# Design review: a minibinder for an MT0933-like antitoxin

The starting design was a 73-residue, three-helix minibinder with its first helix laid across an MT0933-like antitoxin protein from Actinomycetes.

Target sequence: MQIDKQQILDLLRSTGDTGKADQAQQELPDQVDTERDSGLLSKLGIDVNDLLSKLPGGLGEKLGGLGDKLGGFGR

Starting binder: SLQKSLNFTILQIFFLMLRSKIRREGASEKHVNILNELKDIIREFRDYFSPSEVRYIIGEIDELIRELKKEMQ

Folding the sequences together gives this model.
Amino acid sequence: MQIDKQQILDLLRSTGDTGKADQAQQELPDQVDTERDSGLLSKLGIDVNDLLSKLPGGLGEKLGGLGDKLGGFGR
Amino acid sequence: SLQKSLNFTILQIFFLMLRSKIRREGASEKHVNILNELKDIIREFRDYFSPSEVRYIIGEIDELIRELKKEMQ
């Protein structure tokens, strides 16, 4: 599965992380590969737990619970 | 809508990271159970995504489940 760089940029800018968006613009490939680029997302300071908190209706809490079953996504 | 597109981008990132952890740990029934639970959550919250987004991600999850089951044979 690949994600358009623009989708990630739109997300970062919508959450107010313009500095991270500018860095991602320079460093991410046009198509973000899910396995190869997970370390790059970490390097950019993209915290999946923070992203989950922006989801509506309790969805983020449900997904976070699944992540916890695998030991979570970061410290 | 823009909000649905952002929701889906977050879901894609979450699935990406989940898949990476599963592949590092190796296939097991625990992982199949987690992926089935993920599908149930996505269906429960489907109104926060477009129908095509839901079909796409469910299809990706189903493919991973099939791959894991083959590895477990």

Every structure, gain, loss and tie described here was computed rather than measured.

Binder helix 1 set I10, I13, F14 and M17 against a hydrophobic surface that included target V48, L51, L52 and F73. Helix 2 covered target L66 and formed salt bridges with target K62 and K69, while helix 3 met target M1.

All edits were to the binder, and each variant was compared with the baseline, meaning the best design so far.

## 1. L16→M

L16→M left the design a stronger predicted binder and became the baseline. In helix 1, methionine kept leucine's contacts with target T34 and S38 and also reached L41. Its longer, flexible chain probably suited this site, although binder T9 lost its hydrogen bond to target Q7.

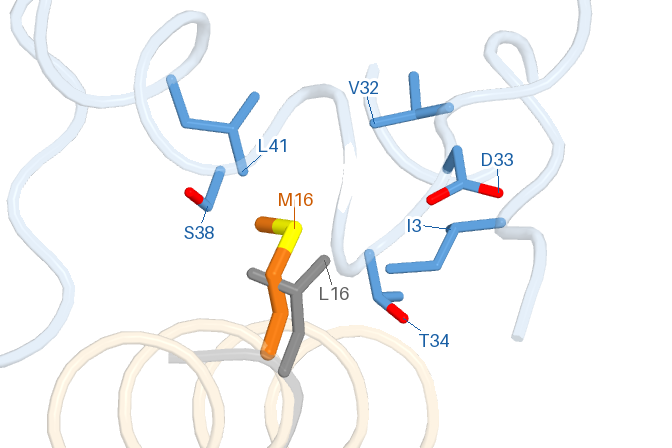
L16→M near target T34, S38 and L41, with the old side chain gray, the new one orange and target residues blue. In every panel, a dashed line is a polar contact in that particular model; the discussion ignores those that don't recur across predictions.

## 2. M17→T/Y48→F/E60→D

Modelled with the target, M17→T/Y48→F/E60→D was seemingly a weaker binder. Threonine in helix 1 still met target V48 and F73 but lost L41, while the other edited positions kept their partners. Reduced hydrophobic reach was a plausible cause, though no edit was isolated.

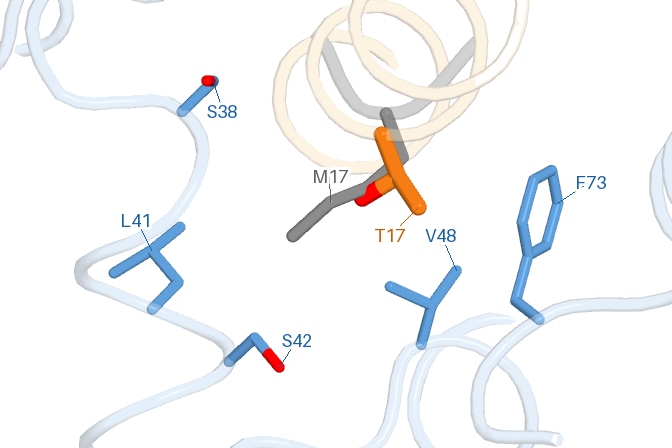
M17→T beside target L41, V48 and F73.

## 3. F14→L/F15→Q/E60→A

F14→L/F15→Q/E60→A seemed to hurt predicted binding badly. Binder F14 had spanned target V48, L52, L63 and F73, whereas leucine reached only F73. Glutamine still met target M1, but alanine hardly did. Removing the central ring may have left a hydrophobic hollow unfilled.

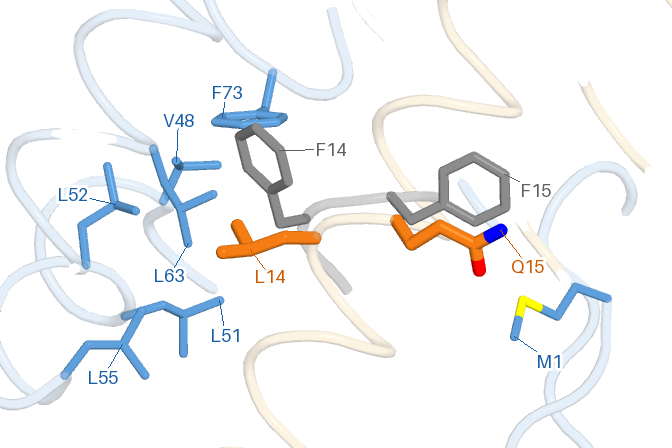
F14→L/F15→Q with target M1, V48, L52, L63 and F73.

## 4. L64→F

As a variant of the baseline, L64→F was a stronger predicted binder, and it was carried forward. Neither side chain at this helix 3 position made lasting contact with the target, so direct contacts did not explain the gain. The larger ring may have adjusted the binder's own packing.

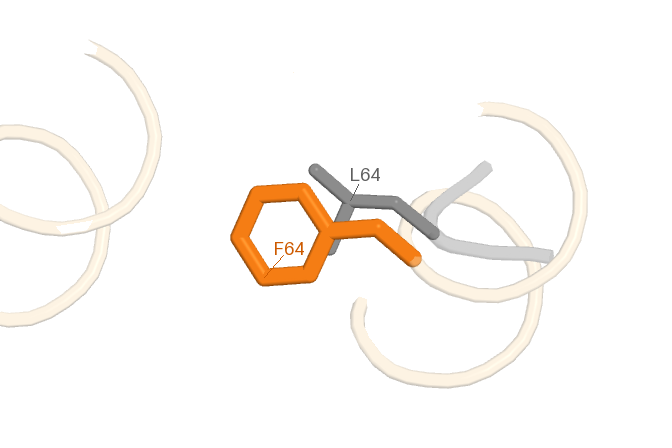
L64→F, with no target residue near enough to show.

## 5. L18→M

Predicted binding held with L18→M, and the baseline stayed unchanged. Both side chains extended from helix 1 to target L70 and F73, suggesting that either similarly sized hydrophobe could cover this patch.

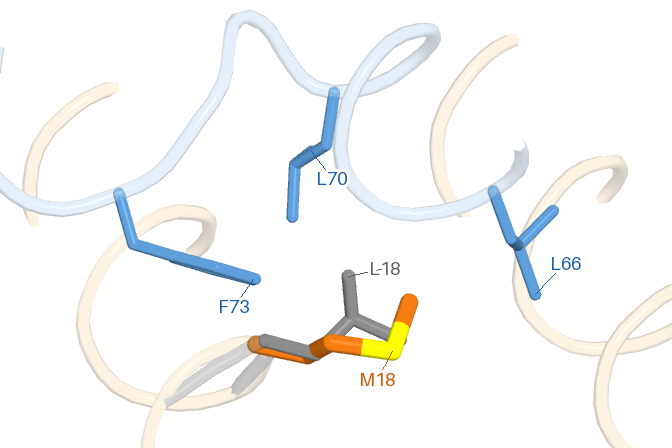
L18→M beside target L66, L70 and F73.

## 6. R19→H/E25→M/Y48→H

With R19→H/E25→M/Y48→H in place, the modelled binder appeared to match the baseline, which was retained. Binder H19 stayed against target E35 without arginine's salt bridge, methionine settled against target L70, and binder H48 still met target P56. The edits may have been individually minor or may have offset one another.

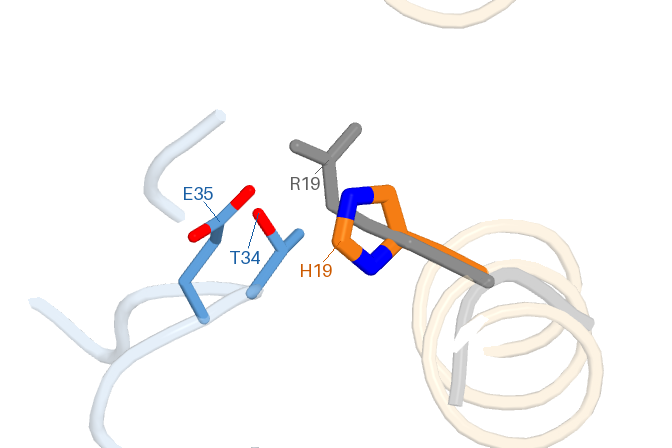
R19→H near target T34 and E35.

## 7. F45→H

F45→H left an equally good predicted binder and did not replace the baseline. Histidine in helix 2 lost target G58 but kept L59 and K62. A smaller, more polar ring apparently sufficed here.

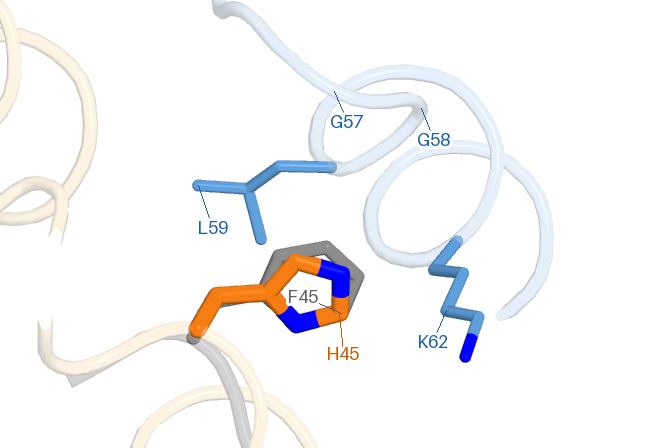
F45→H beside target G58, L59 and K62.

## 8. Y56→E

In the modelled complex, Y56→E was seemingly a weaker binder. Tyrosine in helix 3 had rested against target M1, which glutamate only grazed. A charged carboxylate was probably a poorer partner for methionine than a broad aromatic face.

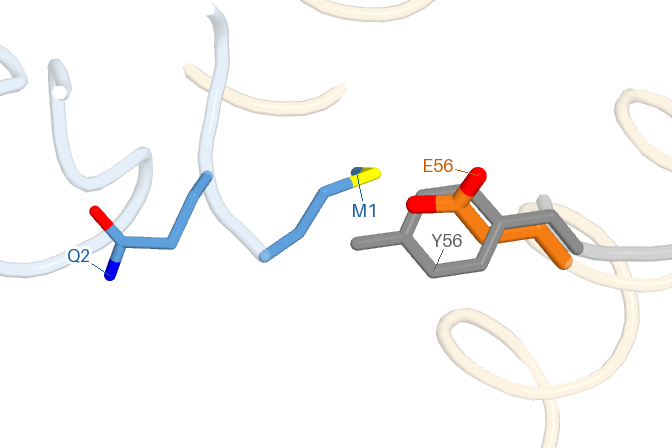
Y56→E near target M1 and Q2.

## 9. T9→L/Q12→F/M16→T

T9→L/Q12→F/M16→T seemed to hurt computed binding greatly. Along helix 1, position 9 traded target Q7 for I3, and position 12 left target M1 and I3 for T34. Threonine at 16 kept target S38 but lost T34 and L41. Shortening that side chain may have disturbed the fit, but the effects could not be separated.

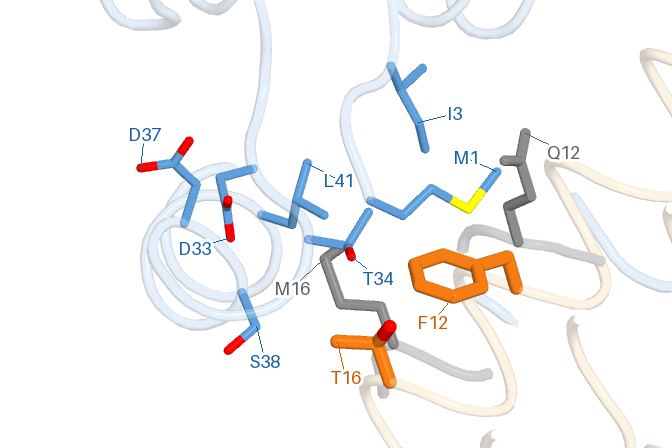
Q12→F/M16→T among target M1, I3, T34, S38 and L41.

## 10. I10→W/M17→T/Y56→G

Against the baseline, I10→W/M17→T/Y56→G was a far weaker predicted binder. Tryptophan in helix 1 gained target T15 and K54 but lost L52, perhaps being too bulky for isoleucine's place. Threonine kept target V48 and F73, while glycine gave up target M1 and may have destabilized helix 3.

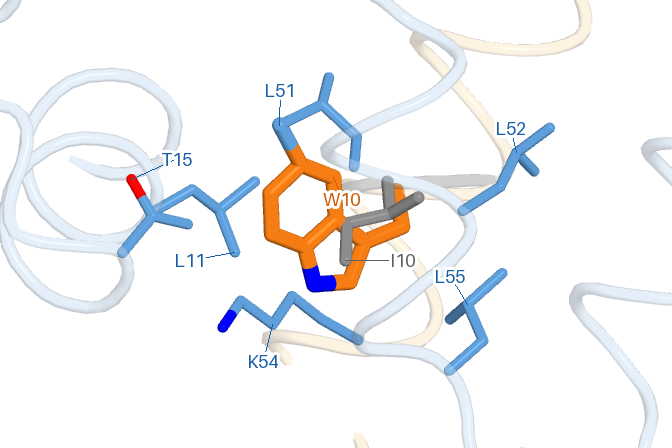
I10→W among target L11, T15, L52 and K54.

## 11. N7→L/I34→Y/F49→I

Predicted binding worsened sharply with N7→L/I34→Y/F49→I. Leucine in helix 1 lost target P56, and isoleucine in the binder's loop lost target L59. Tyrosine in helix 2 preserved the contacts with target L66, K69 and L70. Poorer coverage around target P56 and L59 was one possible explanation.

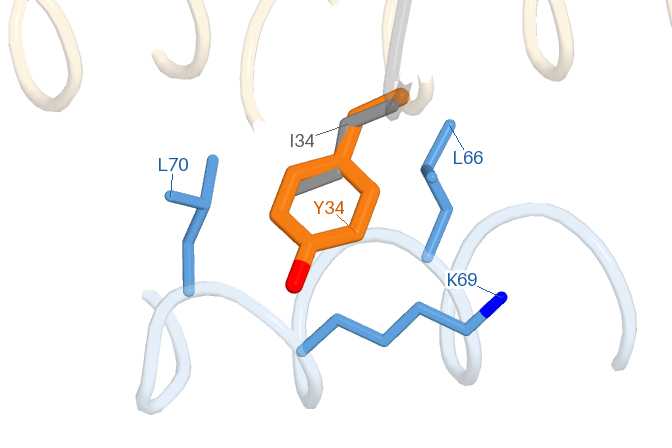
I34→Y beside target L66, K69 and L70.

## 12. Q12→F/L18→M/F45→H

With Q12→F/L18→M/F45→H in place, the design was predicted to outbind the baseline, and all three edits were carried forward. Glutamine had touched target M1 and I3, and phenylalanine added Q2, V32 and T34. Binder F8 and T9 also reached target I3.

The ring plausibly suited this largely nonpolar patch on the target's strands, and the other two edits had been neutral singly. However, Q12→F was never tried alone and had been part of a large loss in variant 9, so the gain belonged to the combination.

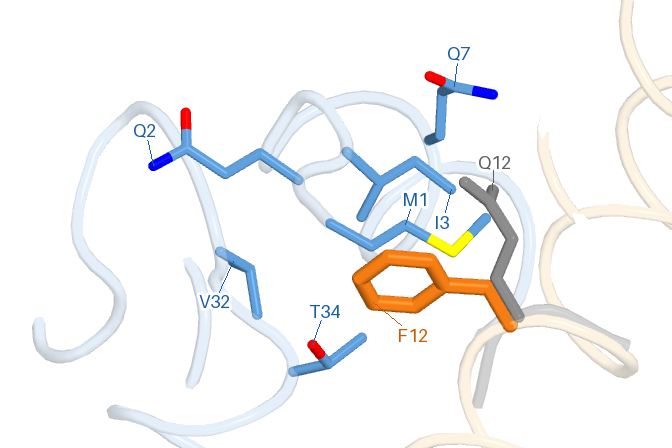
Q12→F among target M1, Q2, I3, V32 and T34.

## 13. E60→Y

E60→Y left an equally good predicted binder and was not kept. Tyrosine in helix 3 maintained contact with target M1 and added a hydrogen bond to T34. Binder F15 lost target M1 and binder R19 lost target T34, perhaps cancelling any benefit.

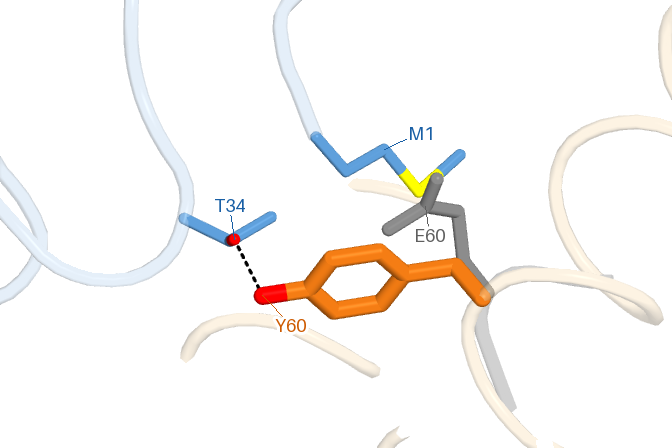
E60→Y near target M1 and T34.

## 14. L6→A/M16→Q/E60→L

Modelled with the target, L6→A/M16→Q/E60→L was seemingly a much weaker binder. Alanine lost target D10 and L11, and leucine at 60 lost target M1. Glutamine merely brushed target T34, where methionine had covered T34, D37, S38 and L41. Their similar lengths suggested that polarity mattered at 16, although the accompanying edits clouded that reading.

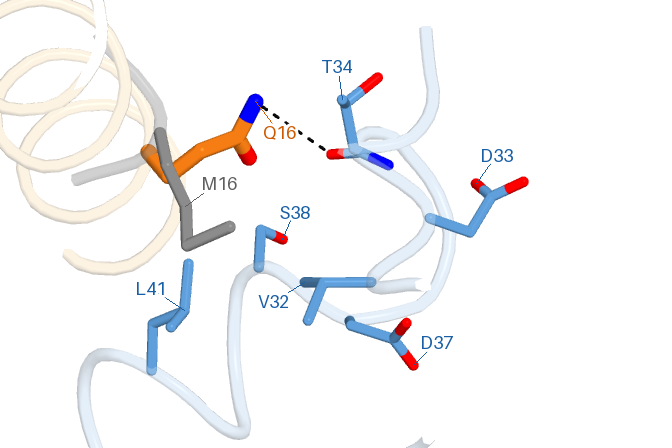
M16→Q near target T34, D37, S38 and L41.

## 15. E25→M

E25→M seemed to do nothing for predicted binding and was not kept. Both side chains, late in helix 1, only skimmed target L70, so the position was probably too peripheral to matter much.

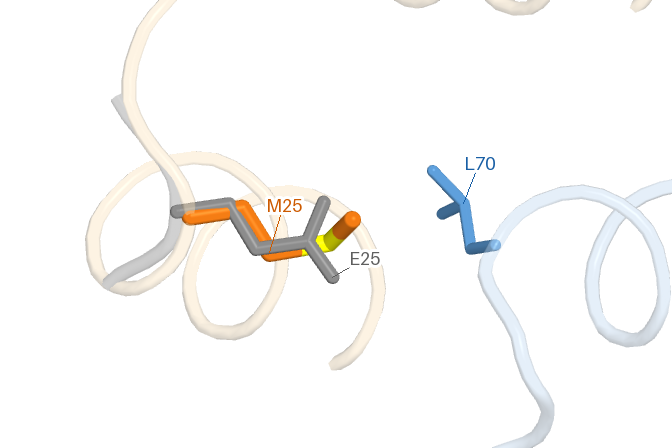
E25→M near target L70.

## 16. M18→V/L38→M/H45→T

As a variant of the baseline, M18→V/L38→M/H45→T was a weaker predicted binder. Positions 18 and 38 kept their partners, but threonine at 45 lost target K62. Valine and threonine are short and branch near the backbone, which may have cost both reach and helix stability.

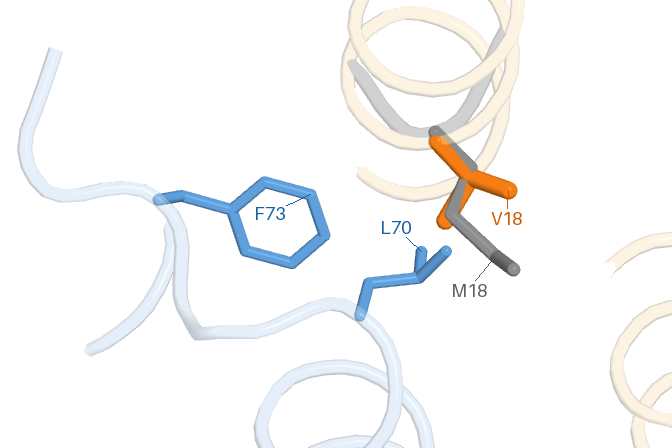
M18→V beside target L70 and F73.

## 17. M16→K

Predicted binding worsened greatly with M16→K. Lysine abandoned target T34, D37, S38 and L41 for M1, and binder F8 lost target M1 and I3. The site apparently could not bury a charge, and the interface rearranged.

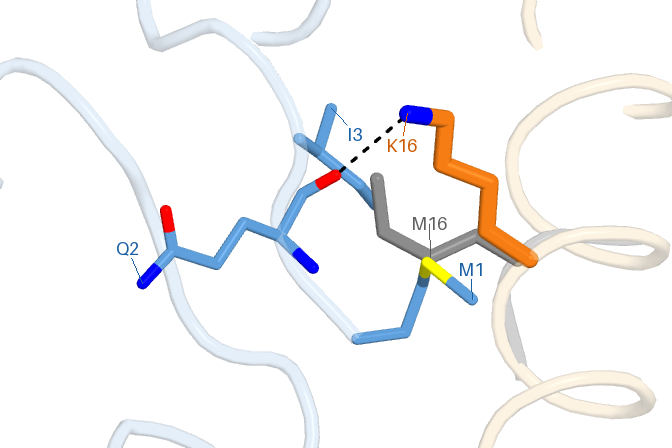
M16→K near target M1, Q2 and I3, with the old binder overlaid on the new pose.

## 18. L6→P

With L6→P in place, the modelled binder appeared to fall far short of the baseline. Contacts with target D10 and L11 vanished, and binder F8 lost target M1 and I3. Proline lacks a backbone hydrogen-bond donor, so it may have distorted the start of helix 1 besides removing leucine's hydrophobic contact.

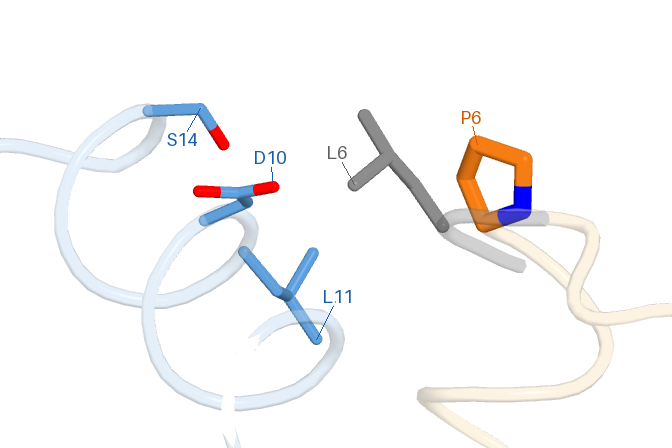
L6→P near target D10, L11 and S14.

## The final design

The best design was variant 12, carrying Q12→F/L16→M/L18→M/F45→H/L64→F. It was predicted to bind far better than the start, with a confidently modelled interface.

Final binder: SLQKSLNFTILFIFFMMMRSKIRREGASEKHVNILNELKDIIREHRDYFSPSEVRYIIGEIDEFIRELKKEMQ

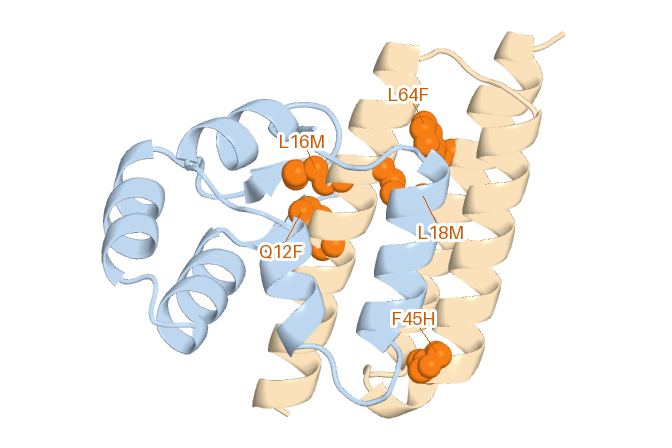
The final complex, with the target pale blue, the binder pale orange and the edited side chains as orange spheres.

## What this target wants

The predictions favored a hydrophobic face on binder helix 1. Methionine at 16, facing target T34, S38 and L41, beat leucine, while variants with lysine, glutamine or threonine there fared far worse. Binder L6 belonged against target L11, and proline there was one to avoid. Combined edits gave less direct support for F12 at the target's strands, and for I10, F14 and M17 on its central hydrophobic surface. Position 18 accepted leucine or methionine.

Elsewhere on the binder, the predictions favored tyrosine over glutamate at 56 and phenylalanine over leucine at 64, away from the interface. Either ring served at 45, and F49 was probably worth keeping. The salt bridges from binder E37 and E44 persisted but went untested, while single edits at 25 and 60 brought no gain. Above all, the predictions argued against shrinking the central hydrophobic side chains or putting a charge among them.